The surface this binder covers on the target, a DUF1488 family protein from unclassified Polaromonas (the sequence may be only one domain of it), is mostly helical, with a polar loop at one end. The binder is a 79-residue minibinder that lays its first two helices across that surface. Every structure and every outcome here is computed by a prediction model, and no experiment has confirmed any of them.

Target sequence: MAATPTYTVNMVDANSLSADARAAAELRFRMALEFALGDPEYVLPSLQAYMLAQTLQEDLPLEGASEAEEQVIALWQHAETDAILAAMRPLGDNQDNARFEIVPL

Starting binder sequence: SRLERIADNIDYLEEKMEDANDGQRKQLFRLALRYIRQFVRADPDAKEEMLDYMDEIYEKHPGVSPEVYYEYRDEIEEI

On the target, a greasy strip formed by Ile84, Leu85 and Met88 is flanked by acidic and polar residues: Glu67, Glu70, Gln77, Glu80, Thr81 and Asp82. Beyond it lies the loop from Leu91 to Ala98. In the starting design, the binder's Leu28 and Leu31 face the greasy strip, its Arg2, Arg5 and Arg34 pair with target glutamates, and its Gln24, Gln27, Lys26 and Arg30 reach toward the strip's far end and the loop. Each step below is judged against the running best, the design that holds the lead at that point.

Step 1 is L28Q, in the middle of the binder's second helix. In the presence of L28Q, binding to the target is predicted to be strongly diminished. Leu28 rests against the target's Thr81, Ile84 and Leu85. With Gln28 the model finds no placement it trusts, so there are no new contacts to read. The likely reason is polarity: an amide side chain is a poor partner for Ile84 and Leu85. The starting design remains the running best.

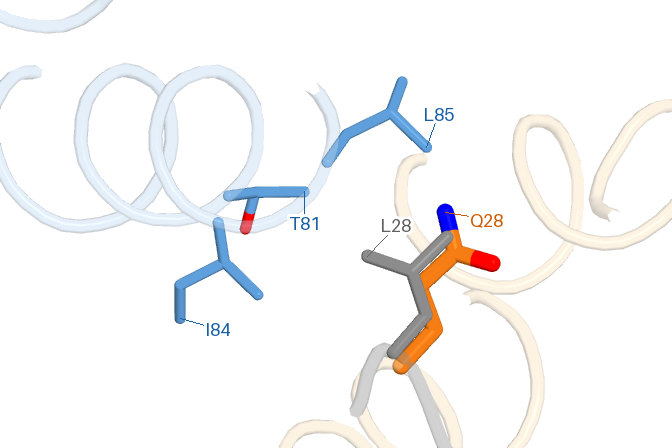
Close-up of L28Q, with the old side chain in gray, the new one in orange and the target's Thr81, Ile84 and Leu85 in blue. Here and below, any dashes link polar atoms that lie close in one sampled model; the text follows the consensus of the predictions, so the two can differ.

Step 2 is Q24N, near the start of the same helix. Q24N is worth a look, because it is predicted to impair binding to the target by a large margin. The Gln24 side chain hydrogen-bonds to the backbone of the target's Leu85 and lies against Leu85, Met88 and Arg89; Asn24 keeps only the contact with Leu85. Asparagine is shorter by one carbon, which probably costs it the reach. New hydrogen bonds from the binder's Gln27 and Tyr35 don't make up the difference. The edit is dropped.

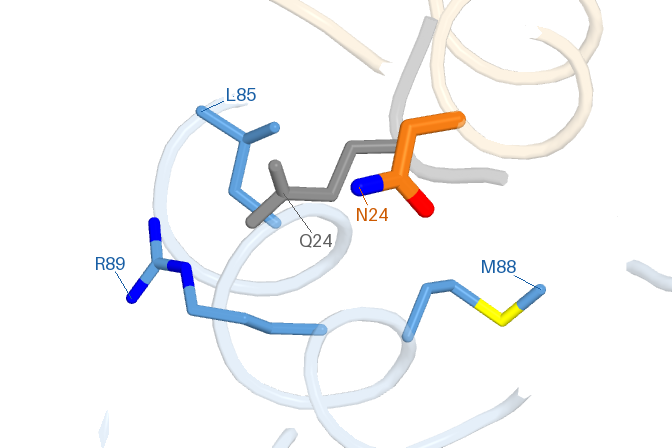
Close-up of Q24N beside the target's Leu85, Met88 and Arg89.

Step 3 is Q38L, further along the second helix. Log entry for Q38L: binder likely far looser than the running best, by prediction. Gln38 hydrogen-bonds to the target's Gln57 and Gln77 and also lies against Gln57. Leu38 leaves the model without a trustworthy placement. Leucine's side chain can't hydrogen-bond, so it probably leaves these polar partners unsatisfied. The running best stands.

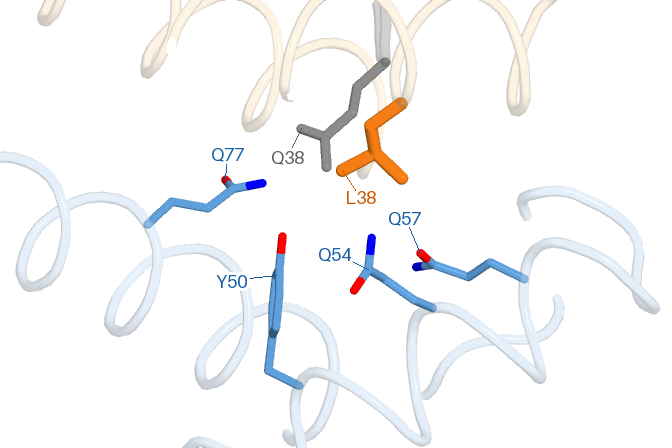
Close-up of Q38L with the target's Tyr50, Gln54, Gln57 and Gln77.

Step 4 is Y35F + Q38R, two edits about one helical turn apart. In the presence of Y35F + Q38R, binding to the target is predicted to be diminished. Tyr35 loses its hydroxyl and, with it, the hydrogen bond to the backbone of the target's Gln77, though Phe35 still lies against that residue. Arg38 touches Gln57 but makes neither of Gln38's hydrogen bonds. The lost polar contacts are a plausible cause, but the pair can't be split. Neither edit is kept.

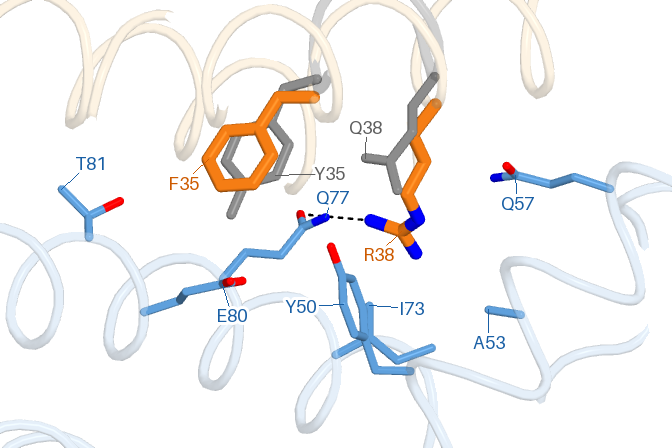
Close-up of Y35F + Q38R, with the target's Tyr50, Ala53, Gln57, Ile73, Gln77, Glu80 and Thr81 drawn.

Step 5 is L13R, in the binder's first helix. L13R is worth a look, because it is predicted to impair binding to the target severely. Leu13 simply rests on the target's Thr81. Arg13 appears to do more, with hydrogen bonds to Thr81 and to the backbone of Gln77, yet the prediction falls sharply. Contacts at this position alone don't explain that. A long, charged side chain may be too large for the space, and the binder's Leu28 does lose its contact with Ile84. The edit is not carried forward.

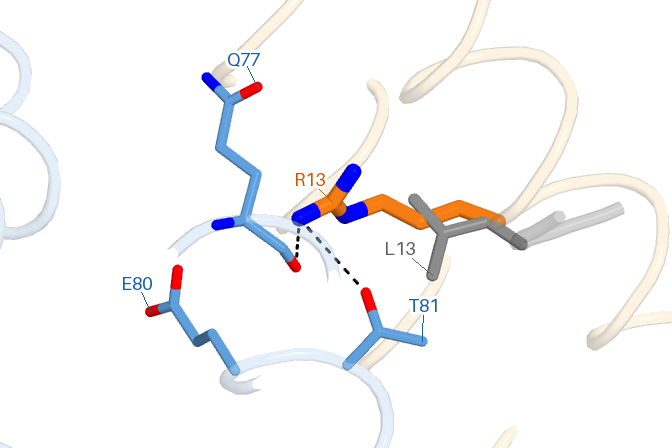
Close-up of L13R near the target's Gln77, Glu80 and Thr81.

Step 6 is R2K + Y12E, both in the first helix. Log entry for R2K + Y12E: binder likely looser than the running best, by prediction. Arg2 forms a salt bridge with the target's Glu70; Lys2 still touches Glu70 and bonds to the backbone of Leu62, but the salt bridge is gone. Tyr12 lies on His78 and Thr81 and hydrogen-bonds to Asp82, whereas Glu12 keeps only a hydrogen bond to His78. A negative charge near Asp82 is probably unwelcome, though the two edits can't be separated. Both are dropped.

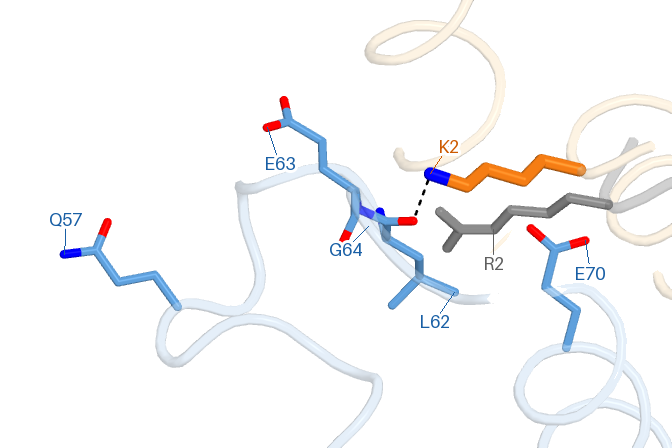
Close-up of R2K, with the target's Gln57, Leu62, Glu63, Gly64 and Glu70.

Step 7 is Q24N + P62R, which pairs the edit from step 2 with one in a binder loop. In the presence of Q24N + P62R, binding to the target is predicted to be strongly diminished. The binder's Pro62 has no steady contact with the target, and the model places neither new side chain with confidence. Asn24 is again probably too short to replace Gln24, which may be enough to account for the loss, but P62R can't be cleared. The running best is unchanged.

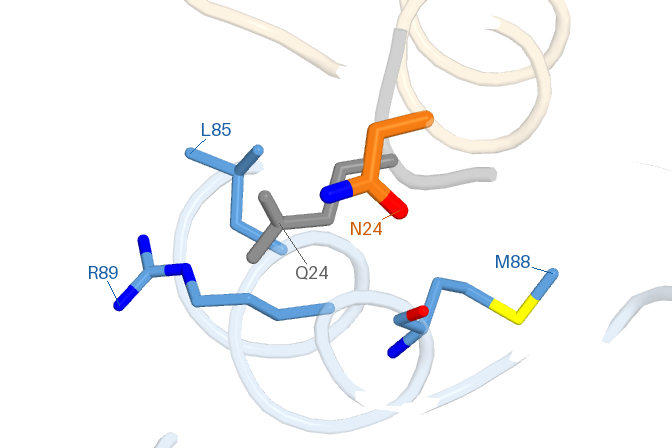
Close-up of Q24N, as found in Q24N + P62R, by the target's Leu85, Met88 and Arg89.

Step 8 is N9Q + Q27F, one edit in each of the first two helices. N9Q + Q27F is worth a look, because it is predicted to impair binding to the target. Gln9 touches the target's Gln77 but loses Asn9's hydrogen bond to it. Phe27 spreads over Met11, Ile84, Met88, Gln95, Ala98, Arg99 and Phe100, yet gives up Gln27's hydrogen bonds to the backbone of Gln95 and Ala98. Greasy contact seemingly doesn't repay the lost polar ones, whichever edit matters more. Neither is kept.

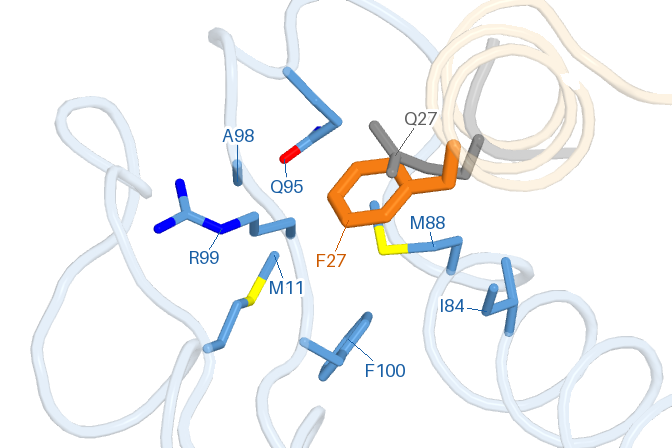
Close-up of Q27F among the target's Met11, Ile84, Met88, Gln95, Ala98, Arg99 and Phe100.

Step 9 is L13A, at the position tried in step 5. Log entry for L13A: binder likely tighter than the running best, by prediction. Ala13 hardly reaches the target's Thr81, and several contacts elsewhere disappear, including hydrogen bonds from the binder's Lys26 and Gln27 to the loop. The contact list therefore doesn't explain the gain. Size offers a reading that also fits Arg13: this spot may be cramped, so a small side chain lets the helix settle. L13A is carried forward into the running best.

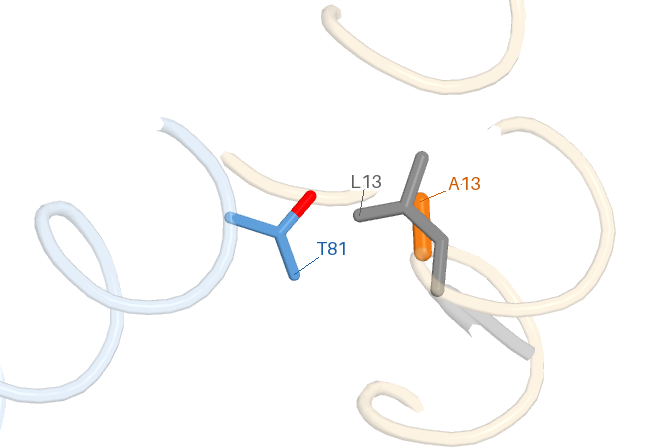
Close-up of L13A beside the target's Thr81.

Step 10 is K16Q + Q24W, again pairing the first two helices. In the presence of K16Q + Q24W, binding to the target is predicted to be strongly diminished. Lys16 lies along the target's Thr81 and Leu85, while Gln24 holds the backbone of Leu85 and covers Leu85 and Met88. The model gives no reliable placement for either replacement. Tryptophan is much bulkier than glutamine and may not fit where Gln24 does, but K16Q could share the blame. Both edits are dropped.

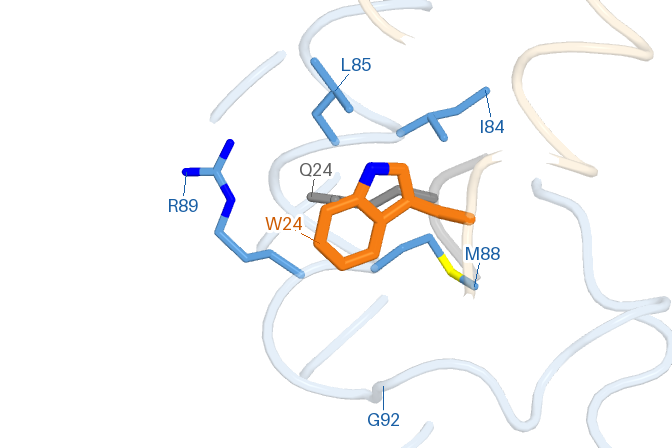
Close-up of Q24W with the target's Ile84, Leu85, Met88, Arg89 and Gly92.

Step 11 is N9L + L28W. N9L + L28W is worth a look, because it is predicted to impair binding to the target by a wide margin. In the running best, Asn9 hydrogen-bonds to Gln77 and to the backbone of Ala74 on the target and touches His78, while Leu28 covers Thr81 and Ile84. Neither new side chain gets a dependable placement. Leucine can't replace Asn9's hydrogen bonds, and tryptophan may be too big for Leu28's place; which matters more is unknown. The running best stands.

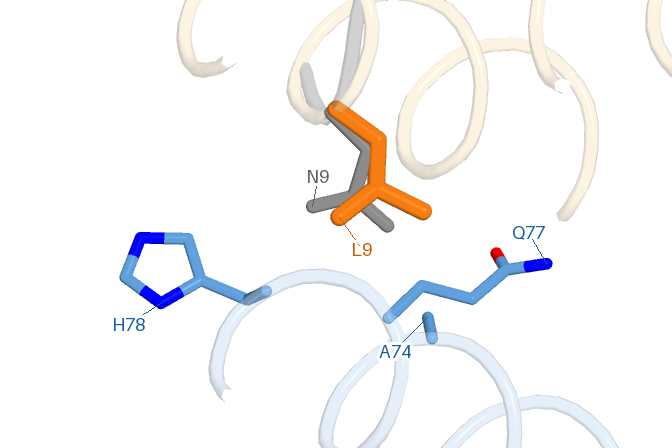
Close-up of N9L, laid onto the earlier design's pose, near the target's Ala74, Gln77 and His78.

Step 12 is K26R + V68I, one edit in the second helix and one in the fourth. Log entry for K26R + V68I: binder likely tighter than the running best, by prediction. Lys26 only grazes the target's Asn94, Gln95 and Asp96. Arg26 hydrogen-bonds to Asn97 and to the backbone of Gln95 and Asp96. Val68 has no steady contact, while the larger Ile68 reaches Asn97. Arginine can form more hydrogen bonds than lysine, which suits this polar loop, but the gain belongs to the pair. Both edits join L13A in the running best.

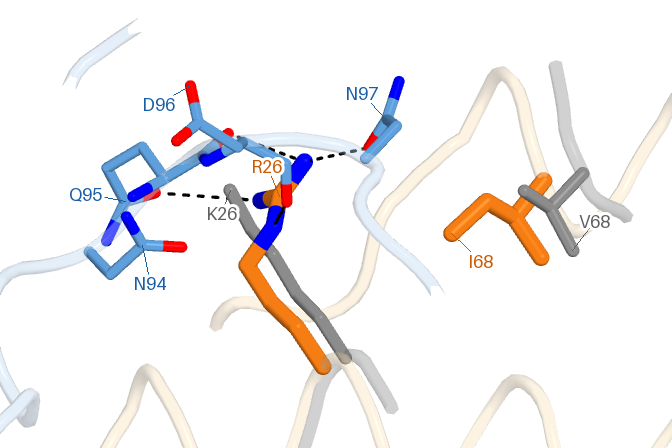
Close-up of K26R + V68I at the target's Asn94, Gln95, Asp96 and Asn97.

Step 13 is E67I, in the binder's fourth helix. In the presence of E67I, binding to the target appears unaffected, by prediction. The binder's Glu67 hydrogen-bonds to the target's Asn97, while Ile67 scarcely meets it. That bond probably contributes little, since losing it costs nothing noticeable. With no gain, the edit is not adopted.

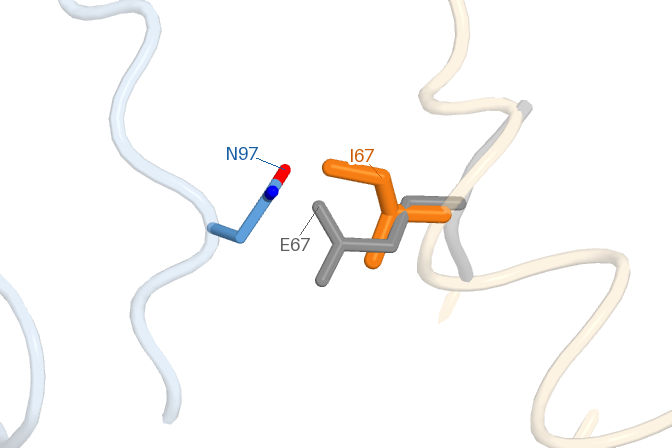
Close-up of E67I beside the target's Asn97.

Step 14 is N9G + Y35R. N9G + Y35R is worth a look, because it is predicted to improve binding to the target. Gly9 gives up Asn9's hydrogen bond to the backbone of Ala74 and barely meets Gln77. Arg35 keeps Tyr35's hydrogen bond to the backbone of Gln77 and adds one to Thr81 and a salt bridge with Glu80. Opposite charges make Arg35 and Glu80 natural partners, but the contacts can't show how much Gly9 contributes. Both edits enter the running best.

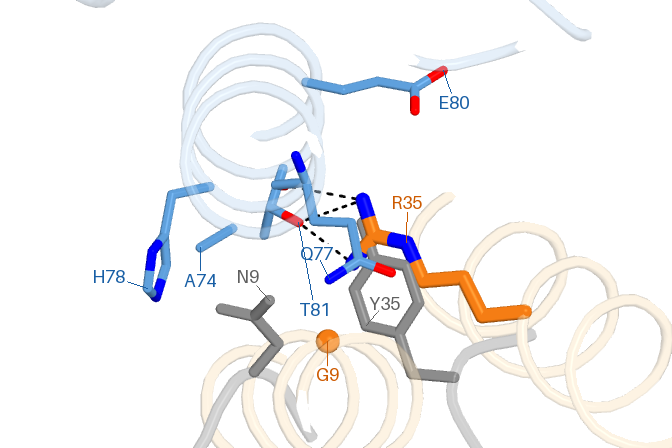
Close-up of N9G + Y35R with the target's Ala74, Gln77, His78, Glu80 and Thr81.

Step 15 is S1P, at the binder's first residue. Log entry for S1P: binder likely looser than the running best, by prediction. The backbone of Ser1 hydrogen-bonds to the target's Glu70; Pro1 loses that bond and only brushes Glu70. Nearby, Arg2 trades its bond to the backbone of Ala53 for one to the backbone of Leu60, and Gln38 loses its bond to Tyr50. Proline's rigid ring may disturb the start of the chain. Ser1 stays.

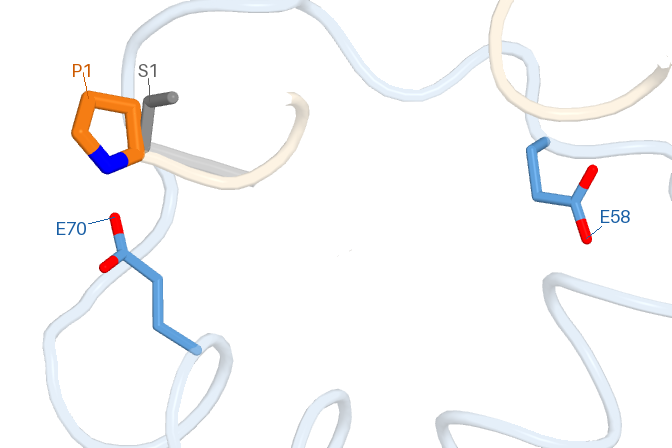
Close-up of S1P near the target's Glu58 and Glu70.

Step 16 is S1A + D22E. In the presence of S1A + D22E, binding to the target is predicted to be diminished. Ala1 touches Glu70 without the backbone hydrogen bond. Glu22, one carbon longer than Asp22, gains a hydrogen bond to the target's Gln95. Meanwhile Gln38 loses its bonds to Tyr50 and Gln54, a likely part of the cost, though the contacts don't say which edit is responsible. Neither is kept.

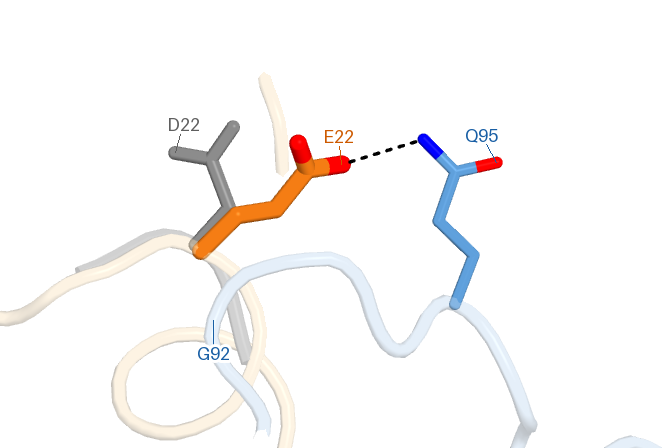
Close-up of D22E by the target's Gly92 and Gln95.

Step 17 is R35Y + A42V, which returns position 35 to its starting residue. R35Y + A42V is worth a look, because it isn't predicted to move binding to the target noticeably. Tyr35 gives up the salt bridge with Glu80 and the bonds to Thr81 and the backbone of Gln77, but it still covers Gln77 and hydrogen-bonds to Glu80. Val42 loses Ala42's faint contact with Gln57. Tyrosine, being both aromatic and polar, may serve nearly as well as arginine here, unless A42V masks a difference. The running best keeps Arg35 and Ala42.

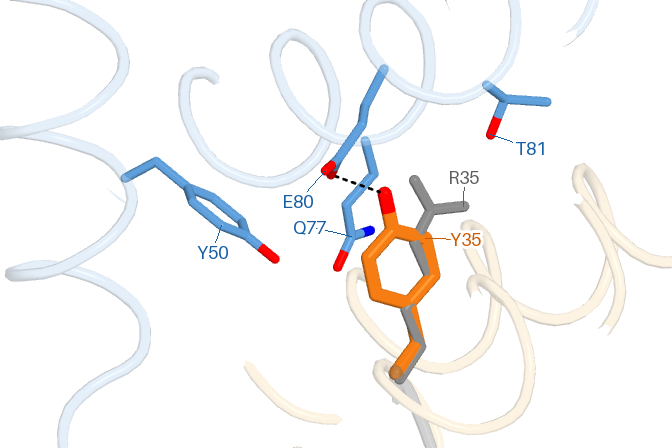
Close-up of R35Y with the target's Tyr50, Gln77, Glu80 and Thr81.

Step 18 is I6L, in the first helix. Log entry for I6L: binder likely looser than the running best, by prediction. Ile6 lightly touches the target's Gln54, Ile73 and Gln77, while Leu6 touches only Gln77. Bonds from the binder's Arg2 to the backbone of Ala53 and from Gln38 to Tyr50 also vanish. The two side chains are closely matched in size and greasiness, so the difference probably lies in their branching. Ile6 stays.

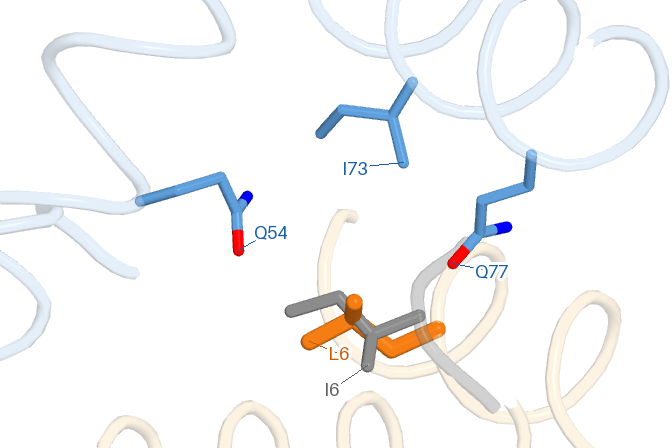
Close-up of I6L beside the target's Gln54, Ile73 and Gln77.

Step 19 is R30L + E67L. In the presence of R30L + E67L, binding to the target appears unaffected, by prediction. Arg30 hydrogen-bonds to the backbone of Asn97 and Ala98 and lies against Arg99; Leu30 keeps only the last contact. Leu67 loses Glu67's bond to Asn97, much as Ile67 does. Moving a positive charge away from Arg99 may offset the lost bonds. Neither edit is adopted.

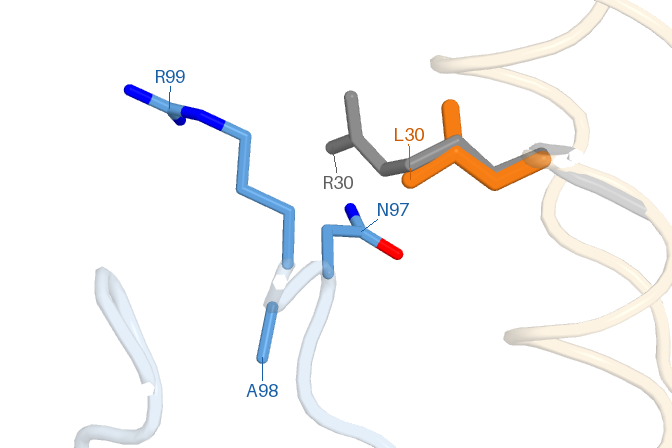
Close-up of R30L with the target's Asn97, Ala98 and Arg99.

The overall best is therefore the design from step 14, which carries L13A + K26R + V68I + N9G + Y35R and is predicted to bind far more tightly than the start.

Final binder sequence: SRLERIADGIDYAEEKMEDANDGQRRQLFRLALRRIRQFVRADPDAKEEMLDYMDEIYEKHPGVSPEIYYEYRDEIEEI

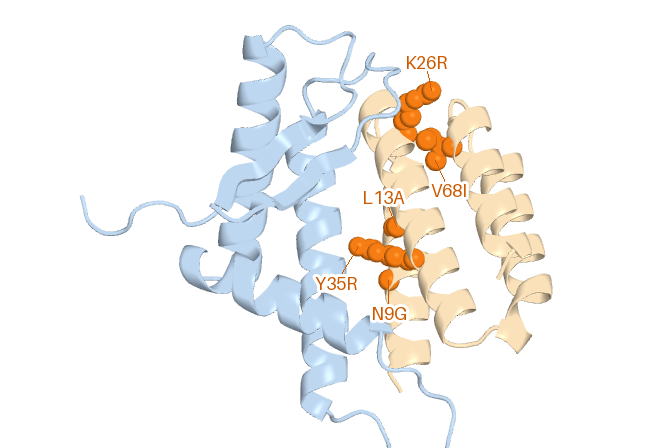
The whole final complex, with the target in pale blue, the binder in pale orange and the side chains that differ from the start as orange spheres.

What this target wants, as far as the predictions go, is a second helix that is greasy in the middle and polar around it. They favor leucine at position 28, against Ile84; glutamine there is a large loss, and tryptophan fails in company with N9L. They favor glutamine at 24, long enough to hold the backbone of Leu85; asparagine falls short, and bulky tryptophan fails alongside K16Q. They also favor glutamine at 38, where hydrogen bonds to the target's polar residues seem to matter. Leucine at 38 is costly, and arginine does poorly alongside Y35F.

In the first helix, position 13 wants something small: alanine beats leucine, and arginine is to be avoided. Position 6 prefers isoleucine to leucine. Glycine at 9 is favored only as part of a pair. Arg2 and Tyr12 look worth keeping, since their joint replacement weakens the prediction, and Ser1 is better left alone.

Around the acidic patch and the loop, arginine suits position 26, although its benefit can't be separated from that of Ile68. Position 35 accepts arginine or, apparently, tyrosine near Glu80. Positions 30 and 67 tolerate greasy replacements without a clear change, so they offer room to adjust other properties. The broader caution is that a longer contact list doesn't guarantee a better prediction: Arg13 gains hydrogen bonds and fares far worse, while Ala13 loses contacts and fares better.